Student: The target is an acyl carrier protein from Streptomyces, with this sequence: MNQLTYTDLKALILACRSDLEELFESGDLSDTTFDEIDFDSLSRTELAEKINDSSGKEIPDDIVFEAATPRVLLEKVNAYLTGT

The starting binder is a nanobody: QVQLQESGGGLVQPGGSLRLSCAASGFTDSIKIMGWFRQAPGKEREFVAASIRRLGLTNYADSVKGRFTISTDNAKNTVYLQMNSLNSGDTAVYYCAAKLSYGGRIRSPSEYNYWGQGTQVTVSS

Predicted structure:
């Protein structure tokens, strides 16, 4: 089973929005909403594509777009990857 | 518009302490990040510390970690820089700055939208 870590997800987020690197270096943003940090719909779409490329699966869009925070996104993606 | 006013600079002996203040007024609800920068004679303005207000996070330059502490009083729209264990390398004009977005480089002066006039800190042996 091929699960993502938070470190993996952070790297994918920063690949979409490298300008947030210093914000993520300042502390743990796992419970901060994507809306709070202005992670727009284009960036969210790109993130979904990068998650698919990294995991080798086609993760349903609603999993990616409905997760409000990086923690929830990571949990839902990993649940899908493990068949649950 | 945002207006920033620094205070608390002065002359201090090596090993001493100072506390800088920066009061923000105007449209302060738009401020996402409050930062301190400094500029020594003949050098570029450099990052010192930032407070990421709503997220409760801070960011420090390596040269000041463990010696400087940034803090805020949100009721007064004021950010503080407590400077301890000062040495001659800390001599500079210290500027308060306000950033209205989370995007972009926190440590880059070009990312900050509003600036104070500066307060001189001199560490003299």
């Amino acid at each position: 089973m091929n699960q993502l870590t938070y470190t993996d997800l952070k790297a994918l987020i920063l690949a979409c929005r490298s300008d947030l690197e210093e914000l993520f270096e300042s502390g743990d943003l796992s419970d901060t909403t994507f809306d709070e940090i202005d992670f727009d719909s284009l960036s969210r779409t790109e993130l979904a594509e990068k998650i698919n490329d990294s995991s080798g699966k086609e993760i349903p869009d609603d999993i990616v777009f409905e997760a409000a925070t990086p923690r929830v996104l990571l949990e839902k993606v990993n649940a899908y990857l493990t068949g649950t | 518009q945002v207006q920033l006013q620094e205070s608390g600079g002065g002359l201090v002996q090596p090993g001493g302490s100072l506390r800088l203040s920066c009061a923000a007024s105007g449209f302060t609800d738009s401020i996402k990040i409050m930062g301190w920068f400094r500029q020594a004679p003949g050098k570029e303005r450099e990052f010192v510390a930032a407070s990421i207000r709503r997220l409760g996070l801070t960011n420090y330059a390596d040269s000041v970690k463990g010696r400087f502490t940034i803090s805020t009083d949100n009721a007064k729209n004021t950010v503080y820089l407590q400077m301890n264990s000062l040495n001659s390398g800390d001599t500079a004009v210290y500027y308060c700055a306000a950033k209205l977005s989370y995007g972009g480089r926190i440590r880059s002066p070009s990312e900050y939208n509003y600036w104070g006039q500066g307060t001189q800190v001199t560490v003299s042996s």

Where does it sit?

Tutor: On a largely helical, acidic patch, where target D19, E22 and E36 lie alongside hydrophobic L23 and I37. Numbering is sequential along each chain, with no antibody scheme. Every structure and outcome here is computed, and none is measured.

Student: Binder I52 rests against target L23, and binder G104 hydrogen-bonds through its backbone to target D19. I'm deciding whether to order I52W/G104F. Is it predicted to bind better or worse than the reference, our best design so far?

Tutor: Much worse; predicted binding drops, and no reliable pose emerges. Two large rings may crowd these loops as they stand, but neither swap is isolated. The start remains the reference.

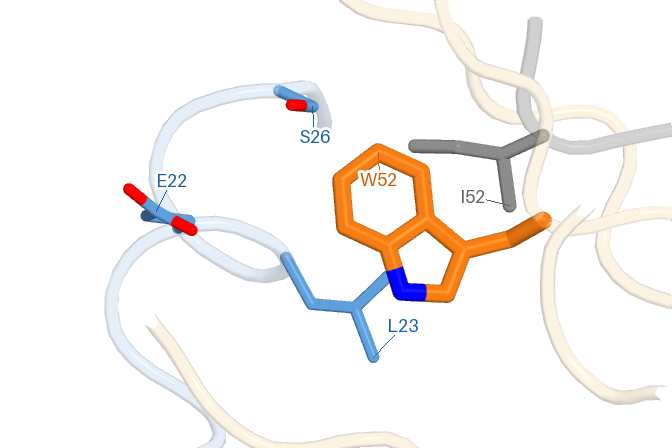
I52W near target E22, L23 and S26, with the old side chain gray, the new one orange and target residues blue. Here and below, any dashes link polar atoms that lie close in one sampled model; a bond that most other predictions lack is treated as absent in the text.

Student: Binder R105 forms a salt bridge with target E21 and touches E22. Tell me whether I52N/R105F leaves binding better or worse.

Tutor: Far worse in the prediction, with no dependable placement. Losing both a hydrophobic contact and a positive charge beside an acidic surface could explain it.

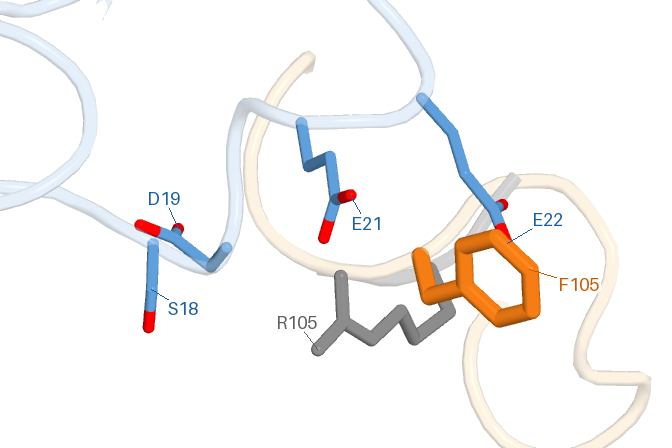
R105F, overlaid on the earlier pose, near target S18, D19, E21 and E22.

Student: Binder L57 touches target S26 and G27. Binder I106 touches target E22 and L23, with a backbone hydrogen bond to E22. Can L57I/G104F/I106V out-bind the reference?

Tutor: Yes, it's predicted to, and it becomes the reference. The pose shifts: F104 lies against target L20, L23 and I37, I57 reaches target L23, and F104 and V106 still make backbone hydrogen bonds. Binder R54 gains bonds to target E36 and D38, and binder L55 meets L23. Meanwhile, binder I52 and Y102 ease off L23, and Y102 loses its hydrogen bond to E36. Covering the hydrophobic patch plausibly helps, though the swaps share the credit.

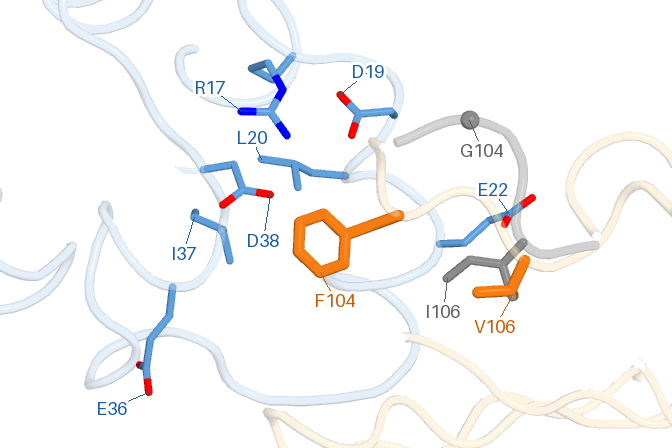
G104F/I106V, with the old binder overlaid on the new pose, near target D19, L20, E22 and I37.

Student: Binder D29 has no lasting target contact, and I52 now only grazes target L23. Before I order D29E/I52W, does it look better or worse?

Tutor: Much worse; modelled binding drops and the pose is uncertain. D29E is a conservative swap, so I suspect the bulky tryptophan.

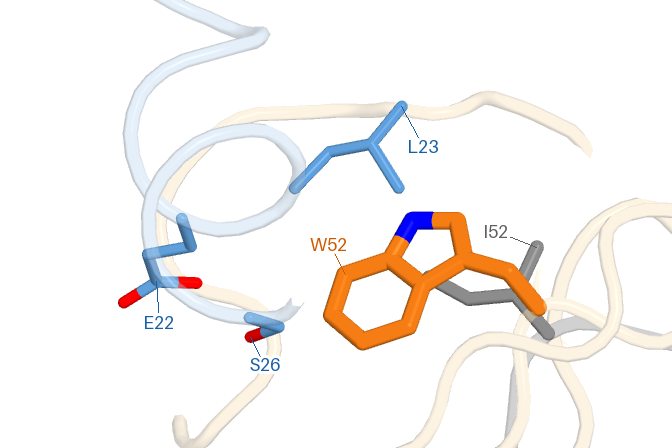
I52W beside target E22, L23 and S26.

Student: Then tell me how I52W fares alone, replacing just that light touch on target L23.

Tutor: Far worse again, with no trustworthy predicted pose. This swap is enough to do the damage, perhaps because the surrounding binder residues cannot accommodate its ring.

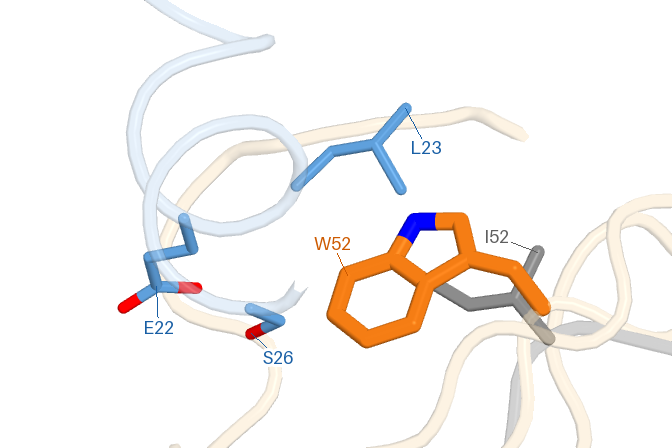
I52W with target E22, L23 and S26.

Student: Binder R54 bonds to the target's E36 backbone and forms a salt bridge with D38. Binder Y102 touches target D38, while R105 now hydrogen-bonds to target S18 and touches D19. Can R54Y/Y102F/R105H beat the reference?

Tutor: No, it's predicted to fall far short and has no clear pose. Removing two arginines may weaken attraction to this acidic site.

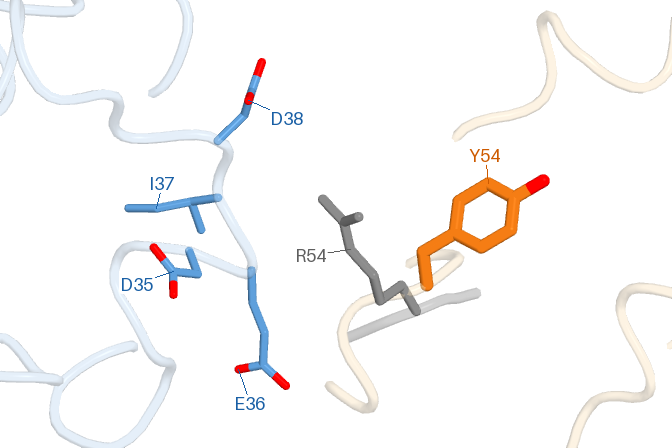
R54Y near target D35, E36, I37 and D38.

Student: Binder G56 makes no consistent contact with the target. If I order G56R, should I expect better or worse binding?

Tutor: Expect much worse; the binder can't be placed reliably. Contacts don't explain this, but CDR2 may need glycine's small size or backbone freedom here.

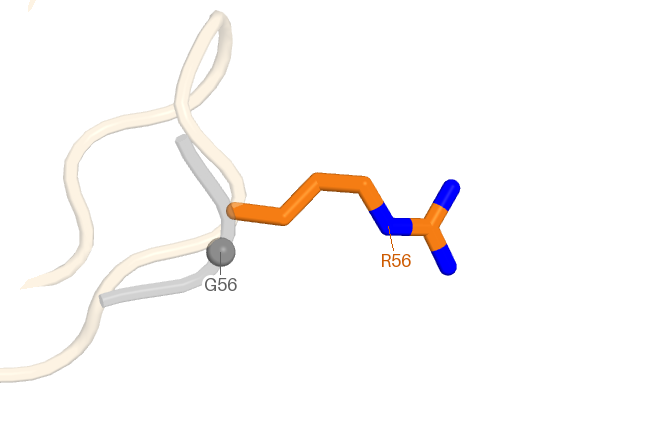
G56R, with no target residue close enough to draw.

Student: Tell me whether R54N, replacing the arginine that holds target E36 and D38, helps or hurts.

Tutor: Neither; predicted binding looks about equal, so the reference keeps R54. N54 only brushes target E36, while binder I52 regains target L23 and binder F104 reaches target D38. The salt bridge seems dispensable, or those contacts compensate.

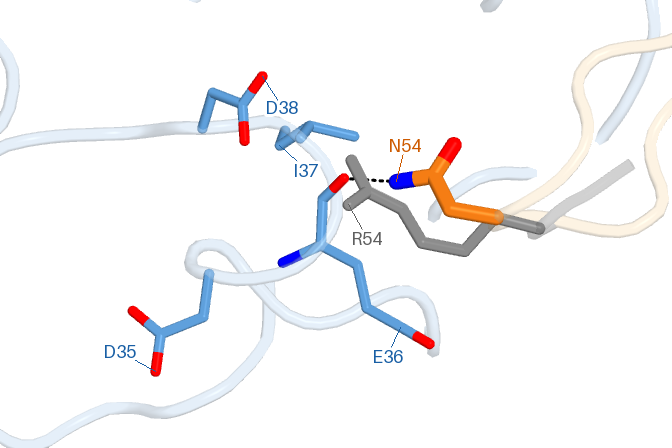
R54N near target D35, E36, I37 and D38.

Student: Binder I52 skims target L23, F104 covers the target's hydrophobic patch, and R105 meets target S18 and D19. Can I52L/F104N/R105H out-bind the reference?

Tutor: No, the prediction puts it far behind, without a convincing pose. Small, polar asparagine probably can't cover that patch as phenylalanine does, though the other swaps may contribute.

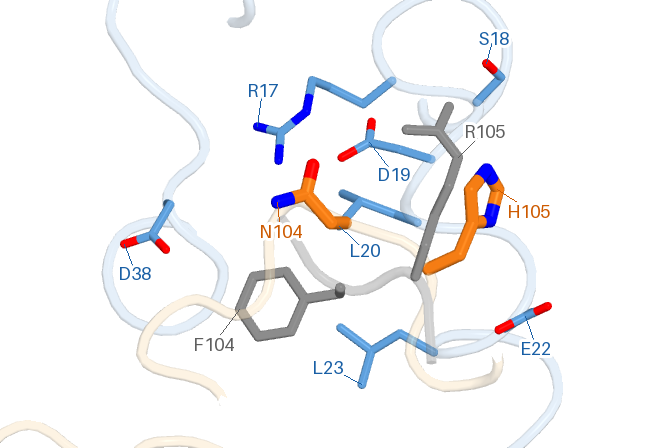
F104N/R105H near target S18, D19, L20 and L23.

Student: Binder L100 has no stable target contact, and I52 has just its glancing one with target L23. I'm considering ordering I52W/L100G. Better or worse?

Tutor: Better; predicted binding improves, and this becomes the reference. W52 lies against target E22, L23 and S26. Binder I57 adds target G27 and F104 adds target D38, although binder R54 loses its bonds to target E36 and D38, and binder N59 its bond to target E22.

Since I52W alone fares so badly, L100G evidently changes what position 52 tolerates, perhaps by making room or loosening CDR3. Its effect without the tryptophan is unknown.

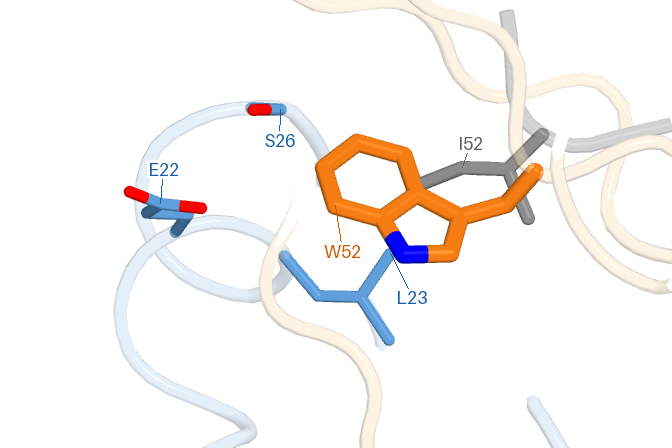
I52W alongside target E22, L23 and S26.

Student: In this reference, binder Y102 touches target R17 and hydrogen-bonds to it. Tell me whether Y102P leaves binding better or worse.

Tutor: Better, by prediction, so P102 joins the reference. It makes no persistent target contact, so contacts don't explain the gain. Proline restricts the backbone and might hold CDR3 in a useful shape.

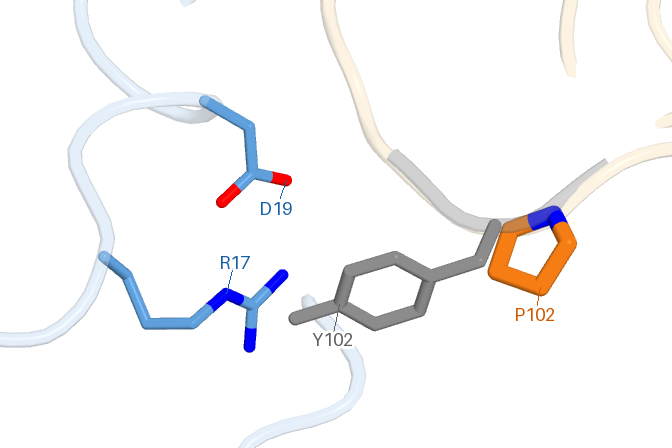
Y102P near target R17 and D19.

Student: Binder I57 touches target L23, S26 and G27, while binder N59 and R105 hydrogen-bond to target S26 and S18, respectively. Can I57S/N59G/R105S outdo the reference?

Tutor: No, computed binding falls far short, and the pose is unresolved. Shortening all three side chains probably strips away too much packing and hydrogen bonding.

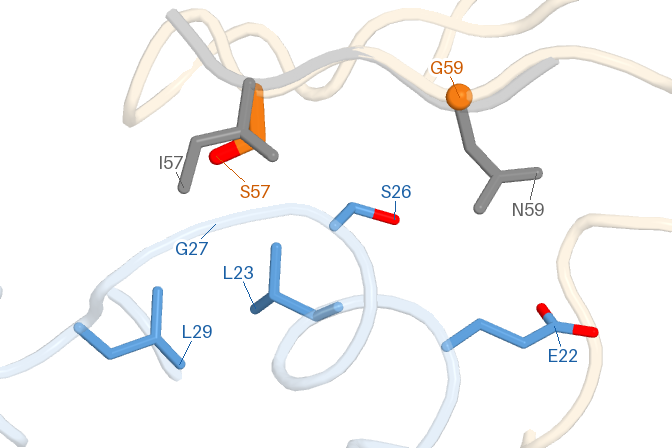
I57S/N59G, overlaid on the earlier pose, near target E22, L23, S26 and G27.

Student: Binder N59 has that bond to target S26, and F104 sits against target L20, L23, I37 and D38. Would ordering N59F/F104W get me better or worse binding?

Tutor: Much worse; expected binding drops, with no reliable arrangement. Phenylalanine's side chain can't replace the hydrogen bond, and tryptophan may be too big at 104. Either could be responsible.

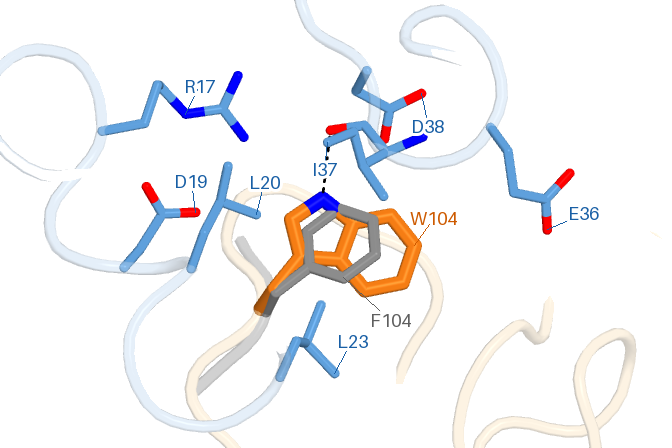
F104W near target L20, L23, I37 and D38.

Student: Binder W52 spans target E22, L23 and S26. Binder R107 touches E22 and makes a backbone hydrogen bond to it. Tell me how W52D/R107E compares.

Tutor: It's predicted to be far worse, and no clear pose emerges. Two new negative charges near target E22 would probably be repelled, and the ring's packing is lost too.

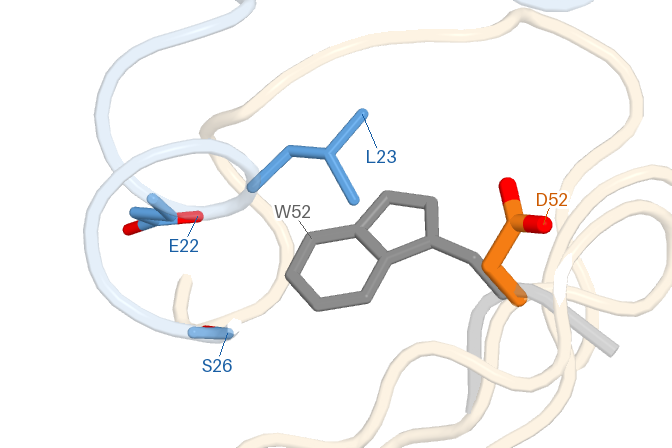
W52D, overlaid on the earlier pose, near target E22, L23 and S26.

Student: Can W52L/R105G/R107K out-bind the reference? It changes those same two residues, plus R105, which contacts target S18 and D19.

Tutor: No, it falls well short in the prediction, with its placement uncertain. Lysine keeps the charge, but leucine offers less surface and glycine removes a side chain, so several losses may add up.

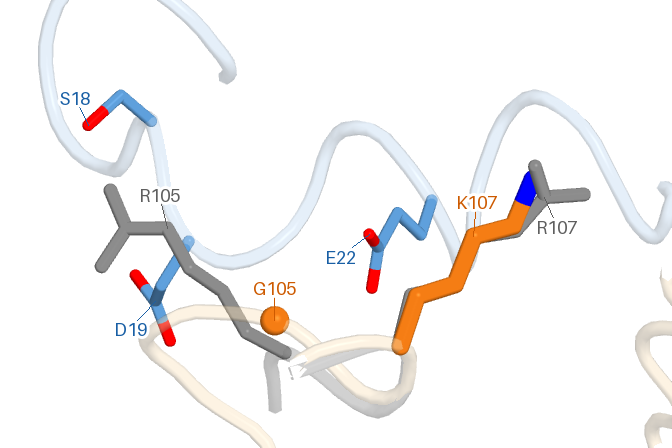
R105G/R107K, overlaid on the earlier pose, near target S18, D19 and E22.

Student: Binder T58 hardly reaches target S26, while R105 and R107 line target S18, D19 and E22. I'm weighing an order for T58L/R105E/R107K. Better or worse?

Tutor: Far worse; modelled binding drops, with no dependable pose. Glutamate at 105 may repel target D19, although the three swaps can't be separated.

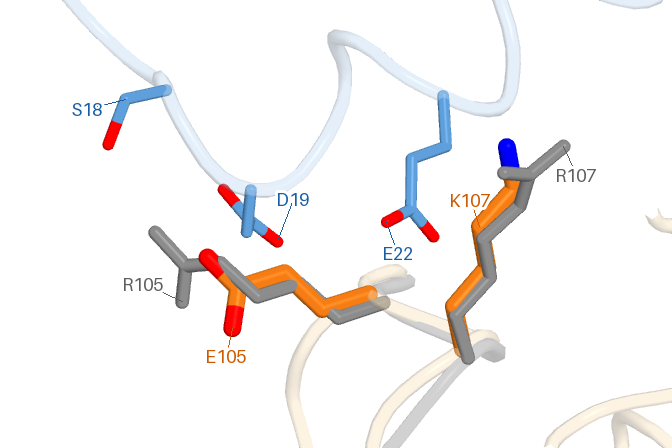
R105E/R107K near target S18, D19 and E22.

Student: Which design comes out best overall?

Tutor: The one carrying I52W/L57I/L100G/Y102P/G104F/I106V. It's predicted to bind far better than the start, with a confidently modelled interface. Its sequence is: QVQLQESGGGLVQPGGSLRLSCAASGFTDSIKIMGWFRQAPGKEREFVAASWRRLGITNYADSVKGRFTISTDNAKNTVYLQMNSLNSGDTAVYYCAAKGSPGFRVRSPSEYNYWGQGTQVTVSS

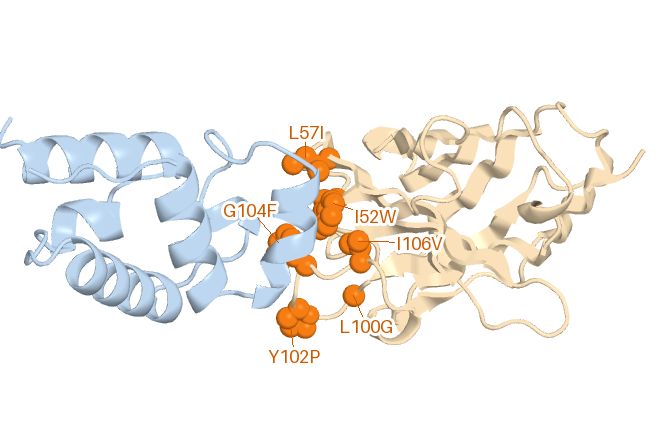
The final complex, with the target pale blue, the binder pale orange and side chains that differ from the start as orange spheres.

Student: So what does this target want from a binder?

Tutor: The predictions favor hydrophobic cover around target L23, supplied by binder W52, L55, I57 and F104, with F104 extending to target L20 and I37. That means aromatic rings at 52 and 104 and aliphatic side chains at 55 and 57. Loop shape seems to matter too: W52 is favored only alongside G100, and P102 helps without a steady contact.

Polar contacts surround that cover. Binder N59 bonds to target S26, R105 to target S18, and K32 forms a salt bridge with target D38. Backbone hydrogen bonds tie binder 104 to target D19, and binder 106 and 107 to target E22.

The predictions favor keeping binder G56, N59 and the arginines at 105 and 107, while position 54 tolerates asparagine. They argue against acidic residues facing target D19 and E22, shrinking the contact side chains, and replacing F104 with asparagine or tryptophan. Those warnings come from combined swaps, so each is less certain for any single position.